# Fitting a nanobody to a polyketide cyclase/dehydrase

A tryptophan sits among phenylalanine, valine and leucine side chains on the polyketide cyclase/dehydrase from Amycolatopsis, with charged loops nearby. What does such a site ask of a nanobody?

Target: MTLTTPGRAETRTISVAAPPARVLEYLADPRHIPEWAPRFATAVDHDHDDIWRVQTEGGPQRVAVRVAADHGVVDVVSADAPNLGLFTRVVPNLTGAELIFSLFFPDGTDPSAVDAQMVVVGEELRAVRDRVESGR

Starting nanobody: QLQLVESGGGLVQAGGSLRLSCTASGFAFLLGWFRQGPGKEREFVASITVISGTTYYADSVKGRFTISRDNAKNTLYLQMNSLKSEDTAVYYCAATLNLFGNPRDGTGYWGKGTRVTVSS

Structure prediction before any mutation:
Amino acid sequence: MTLTTPGRAETRTISVAAPPARVLEYLADPRHIPEWAPRFATAVDHDHDDIWRVQTEGGPQRVAVRVAADHGVVDVVSADAPNLGLFTRVVPNLTGAELIFSLFFPDGTDPSAVDAQMVVVGEELRAVRDRVESGR
Amino acid sequence: QLQLVESGGGLVQAGGSLRLSCTASGFAFLLGWFRQGPGKEREFVASITVISGTTYYADSVKGRFTISRDNAKNTLYLQMNSLKSEDTAVYYCAATLNLFGNPRDGTGYWGKGTRVTVSS
């Protein structure tokens, strides 16, 4: 890597009225990605190991889904560039959970595209919350 | 702001070949080609990841089309061989700027398109 400068970091959170384990169980299954991120994924199929094929409006992509459930981790990153993607943490919020999504944007990313992406991230957080709270 | 400029479209006989080009003005995570035929929805043709060069193709073009990229020129190519009348379409260059980007919702970019007509 010839660049050591961090990019633009954006983090959003949502409180979920469910134990952290329920949020993690839902997120750790990549087959659920089209349910909470329908603007990203229309279909998901397992490829091998932790690699999944995702059908997107921008073409098919391979992602690595990296789970460390005992530490509240579910990352969905590019298989081709694992430092790019969605970095997810689930922590206890008293008797419930706090769901944390972080994204990082390299230098040169259009600020309006970052802003548009973060509106979509808000939708995704709400979708996860709604699915988990309803038992789905 | 990322700009995508296509070129290379034209009229070609069935069975012939054509090469499309797309020049990108900045960073892109994924580059690809889409096409829209008469009266049809825009459909995926081929894509390439910028970092690793991994390619994907729609089933309808596998074995006939090749996507490639010249990193030095920041240029995406689509080599189209064994062209058929059903390949007639406006071909669009597209880019996304991150893994979760979508060209249709403001997190991605489209070119203006280049017309390809395949005569029988």

Every structure here is modelled, and every effect on binding is predicted from those models rather than measured. Numbering runs sequentially along each chain, not by an antibody scheme. All changes are to the binder, and each step begins from the working design, the best so far.

## L99Y + F100N

Problem: What happens in CDR3 when Leu99 becomes tyrosine and Phe100 becomes asparagine?

Solution: Predicted binding is far weaker. Leu99 normally nestles against the target's Phe40, Val63 and Val77, and Phe100 against its Trp36, Phe40, Val76 and Leu86. The variant cannot be placed reliably. Polar groups probably suit this greasy patch poorly, though either change could be responsible.

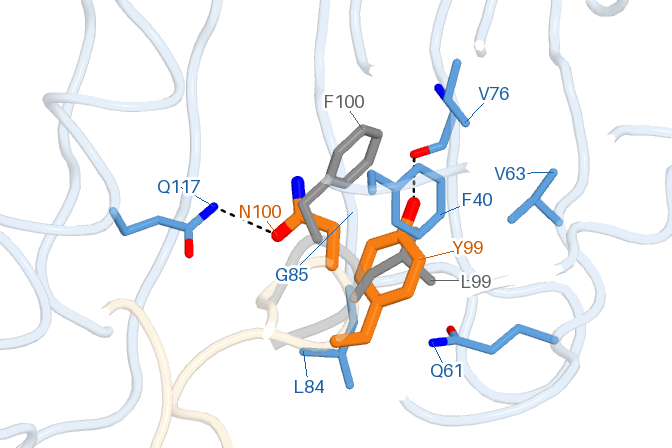
L99Y + F100N, old side chains gray and new ones orange, with target residues including Phe40, Val63 and Val76 in blue. In every panel, a dashed line is a polar contact in that particular model; only those that persist from model to model count as bonds in the text.

## S52G + T107D

Problem: How does glycine at 52 in CDR2 fare alongside aspartate at 107 in CDR3?

Solution: The pair comes out behind in the prediction, with no dependable pose. Glycine lacks the hydroxyl with which Ser52 hydrogen-bonds to target Asp80. Aspartate brings charge where Thr107 rests on target Ala116 and Gln117. Either could be costly.

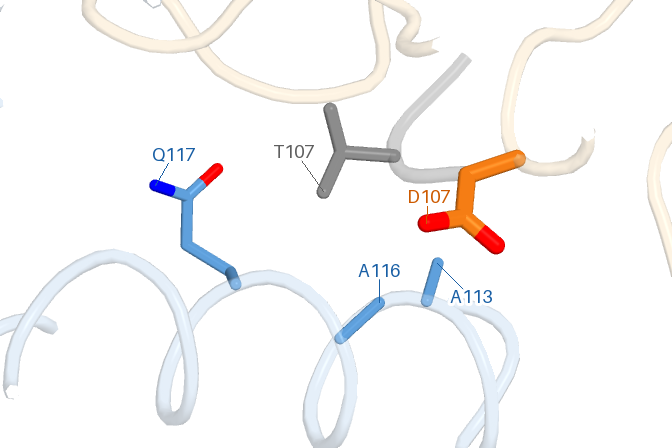
T107D, laid onto the earlier design's pose, near target Ala113, Ala116 and Gln117.

## L30D

Problem: Suppose Leu30, in CDR1, becomes an acid. What follows?

Solution: Predicted binding weakens. Leucine leans on target Gln61, while aspartate's contacts are uncertain. A shorter, charged side chain may pay more to shed its water than it recovers here.

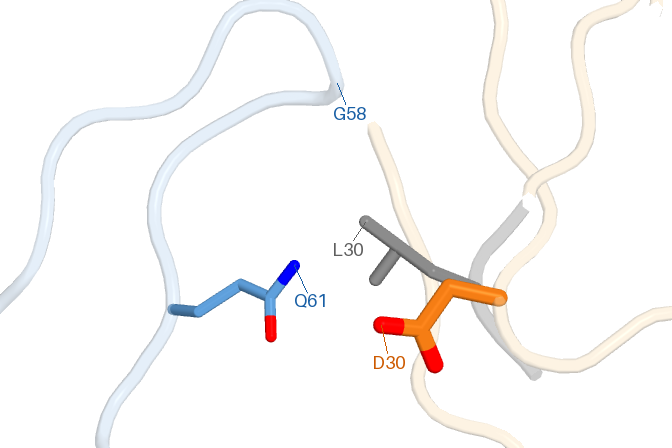
L30D beside target Gly58 and Gln61.

## N102S

Problem: What does shortening CDR3's Asn102 to serine do?

Solution: The variant falls behind in the prediction. Asn102 hydrogen-bonds to the backbone of target Arg39 and lies against target Glu57. Serine may span that gap less well in this version of the loop, but no trustworthy pose confirms it.

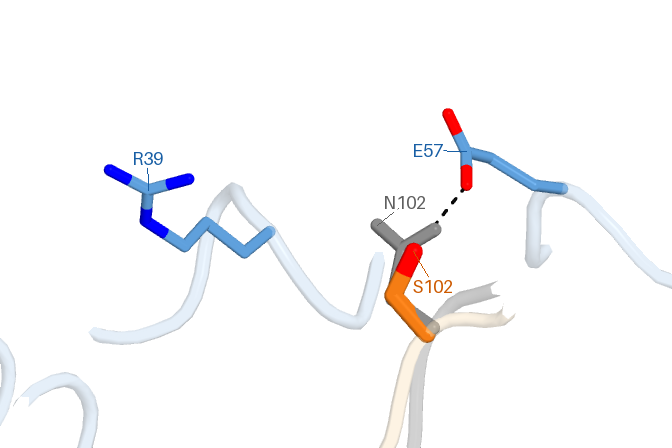
N102S with target Arg39 and Glu57.

## T54G + L99W

Problem: What if CDR2's Thr54 shrinks to glycine while Leu99 grows to tryptophan?

Solution: Predicted binding is much weaker, and the arrangement is unresolved. Glycine cannot reproduce Thr54's side-chain hydrogen bond to target Asp80, and tryptophan may overfill leucine's space by target Val63 and Val77. Crowding would also fit the earlier tyrosine, although neither ring is tested alone.

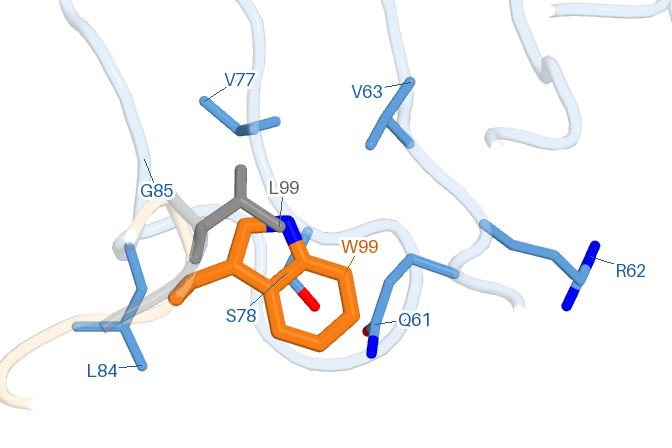
L99W among target Gln61, Val63, Val77 and Ser78.

## T49K + D105R

Problem: How does the target respond to positive charges at binder positions 49 and 105?

Solution: This design lands far behind in the prediction, without a settled pose. Thr49 only grazes target Asp80, as Asp105 does target Arg39. Arginine could repel Arg39, or lysine could be too long for its place in CDR2.

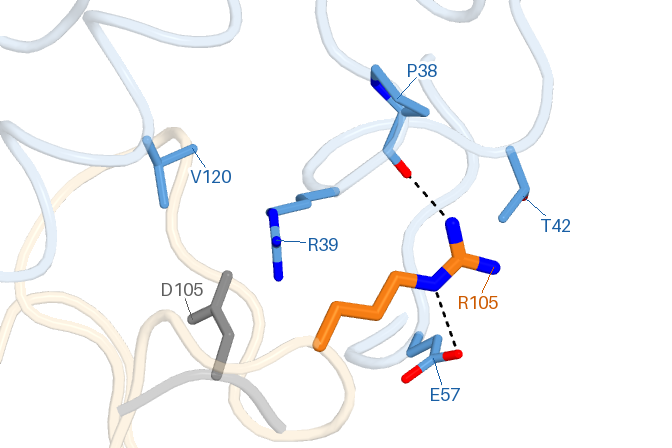
D105R near target Arg39, Glu57 and Val120.

## S47A + P103L

Problem: What comes of alanine at 47, by the start of CDR2, with leucine at 103 in CDR3?

Solution: Binding is predicted to be weaker. Ser47 merely brushes target Pro60, while Pro103 sits against target Gly58. The changes remove a hydroxyl and a backbone constraint, but with the new placement unclear, the contacts do not identify a cause.

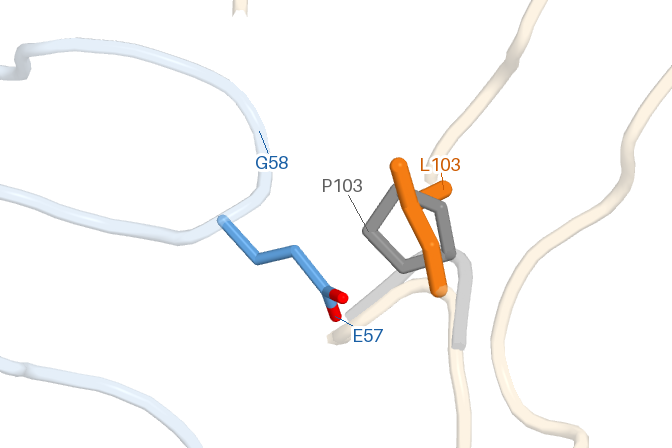
P103L beside target Glu57 and Gly58.

## F29N + R104Q

Problem: What if amide side chains replace both Phe29 in CDR1 and Arg104 in CDR3?

Solution: Predicted binding is far weaker, and no convincing pose emerges. Phe29 covers target Ser78 and Leu84, and Arg104 forms a salt bridge with target Glu57. Losing the ring's nonpolar cover is a plausible cost, but this step cannot separate the changes.

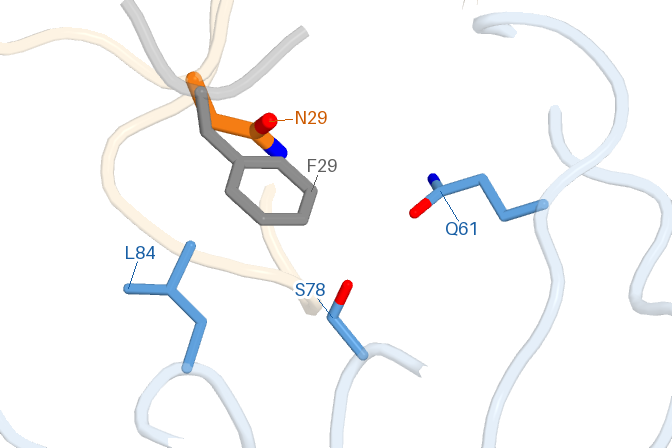
F29N with target Gln61, Ser78 and Leu84.

## F27L + G101R

Problem: Where does leucine at 27 in CDR1, paired with arginine at 101 in CDR3, leave the design?

Solution: Far behind in the prediction, with its placement uncertain. Phe27 lies on target Pro106, and Gly101 scarcely reaches target Gln117. There may be no room for arginine next to the binder's Phe100, and leucine may cover the proline less well.

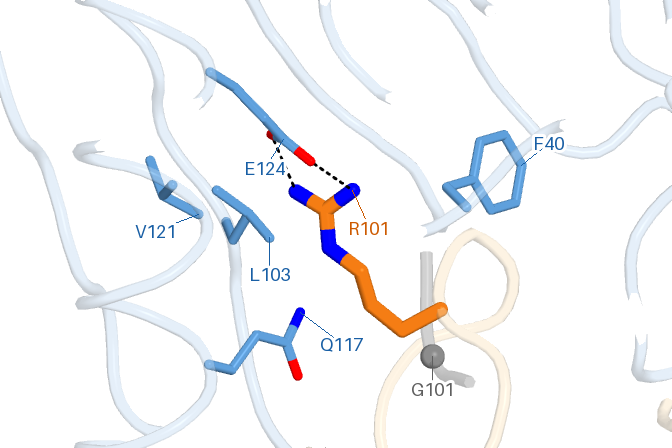
G101R amid target Phe40, Gln117, Val121 and Glu124.

## Y109I

Problem: What happens when Tyr109, at the end of CDR3, becomes isoleucine?

Solution: Predicted binding is about the same, so the starting nanobody remains the working design. Tyrosine touches and hydrogen-bonds to target Asp110, whereas isoleucine only skims target Asp110 and Ala113. That bond apparently adds little, perhaps because water can replace it.

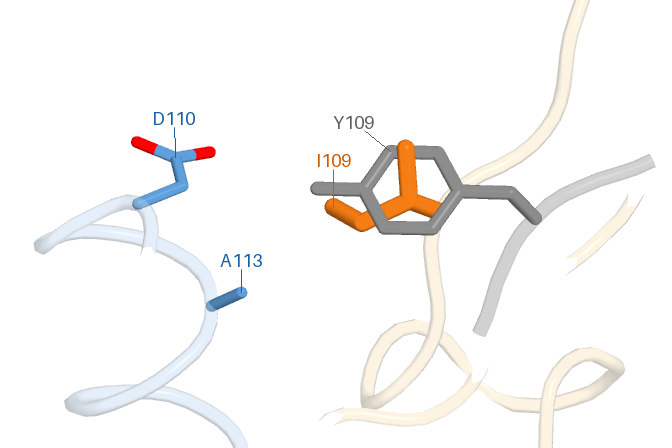
Y109I near target Asp110 and Ala113.

## N102E

Problem: How does glutamate do in place of Asn102?

Solution: Predicted binding is much weaker. With no reliable pose, the explanation is an inference: glutamate's side chain cannot donate a hydrogen bond to the backbone of target Arg39, and it brings negative charge toward target Glu57.

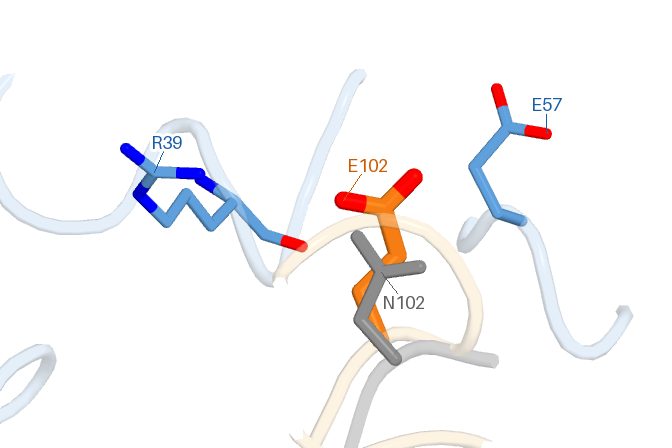
N102E beside target Arg39 and Glu57.

## N102S + P103L

Problem: What do serine at 102 and leucine at 103 do together?

Solution: They come out roughly level in the prediction and are not adopted. Ser102 keeps the bond to target Arg39's backbone and rests against that residue, while Leu103 meets target Glu57 in place of proline's contact with Gly58. The backbone of the binder's Phe100 gains a hydrogen bond to target Gln117. Since serine alone falls behind, its effect seems to depend on its neighbour.

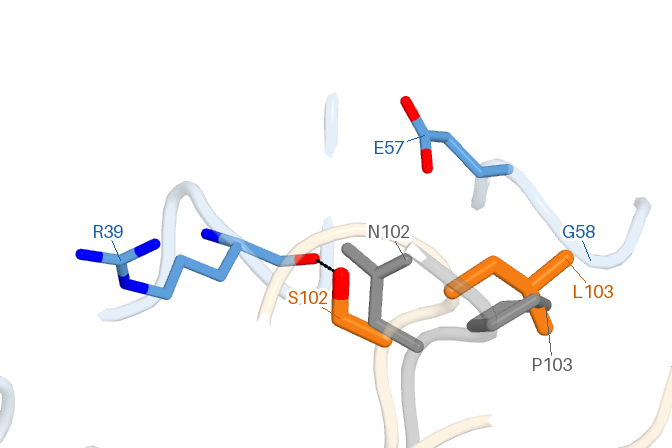
N102S + P103L with target Arg39, Glu57 and Gly58.

## T49V + I51S

Problem: What if CDR2 trades Thr49 for valine and Ile51 for serine?

Solution: Predicted binding is far stronger, and this becomes the working design. Valine, with a methyl in place of threonine's hydroxyl, settles against target Asp80, while Ser51 largely gives up isoleucine's contact with target Ala81. Elsewhere, the binder's Tyr56 gains a hydrogen bond to Asp80, its Phe27 reaches target Gly108 and Thr109, and its Phe34 leaves target Glu57. This suggests a reseating of the interface, which cannot be credited to either change alone.

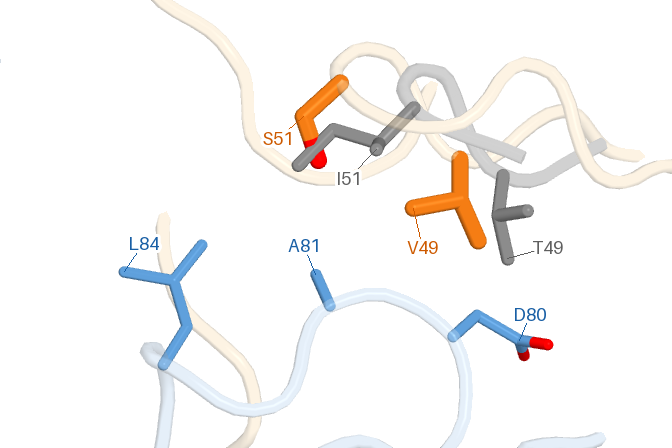
T49V + I51S near target Asp80, Ala81 and Leu84.

## L30Y + P103L

Problem: On this background, how does tyrosine at 30 combine with leucine at 103?

Solution: The pair comes out far behind in the prediction. Tyr30 retains the contact with target Gln61 and adds a hydrogen bond to target Gly58's backbone, but Leu103 loses proline's close fit against target Glu57 and Gly58. Although the binder's Phe100 gains a backbone bond to target Gln117, its Phe27 leaves target Gly108 and Thr109, and its Leu97 leaves target Ala113. The lost packing seems to outweigh the new bonds.

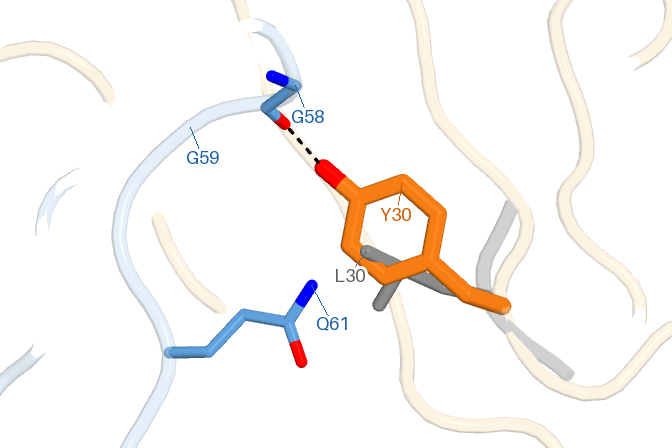
L30Y beside target Gly58, Gly59 and Gln61.

## R104G

Problem: What follows from removing the side chain of Arg104?

Solution: Predicted binding is stronger, and the change is kept. Arginine lies along target Glu57 in a salt bridge, whereas glycine makes no lasting target contact, so these contacts do not explain the gain. Glycine may let CDR3 bend more comfortably.

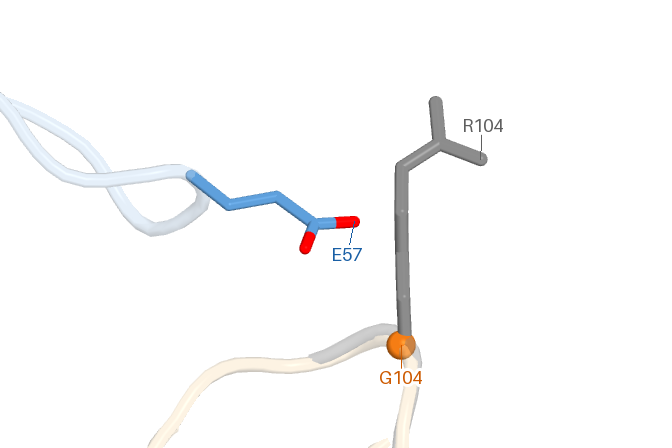
R104G with target Glu57.

## What the target asks of a binder

The best design overall carries T49V + I51S + R104G. Its predicted binding is far stronger than the starting nanobody's, and its interface is modelled with moderate confidence.

Final nanobody: QLQLVESGGGLVQAGGSLRLSCTASGFAFLLGWFRQGPGKEREFVASIVVSSGTTYYADSVKGRFTISRDNAKNTLYLQMNSLKSEDTAVYYCAATLNLFGNPGDGTGYWGKGTRVTVSS

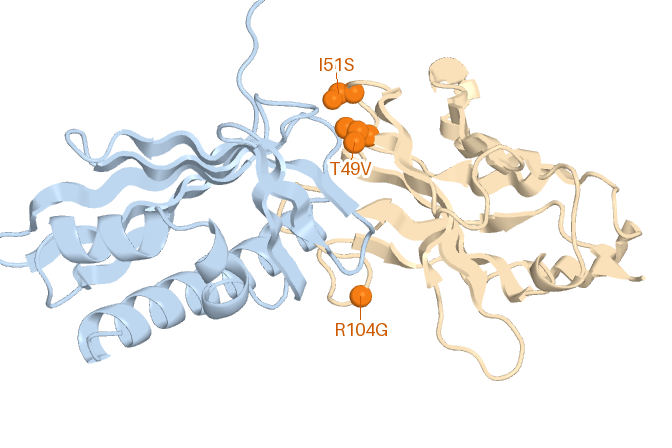
The final complex, target pale blue and binder pale orange, with side chains that differ from the start as orange spheres.

The predictions favor a nonpolar core: Leu99 and Phe100 against the target's patch around Trp36 and Phe40, supported by Phe27, Phe29 and Leu30. Around target Asp80, they favor Val49 together with Ser51, with Ser52 and Tyr56 supplying hydrogen bonds. In CDR3, the preferred design has glycines at 101 and 104, a hydrogen-bond donor at 102, proline at 103, and Asp105 in a salt bridge with target Arg39. Position 109 tolerates isoleucine.

The predictions disfavor aspartate at 30 and, more sharply, glutamate at 102. Paired changes also suggest, less certainly, avoiding large rings at 99, small polar replacements for Phe29 or Phe100, and long, positively charged side chains at 49, 101 and 105.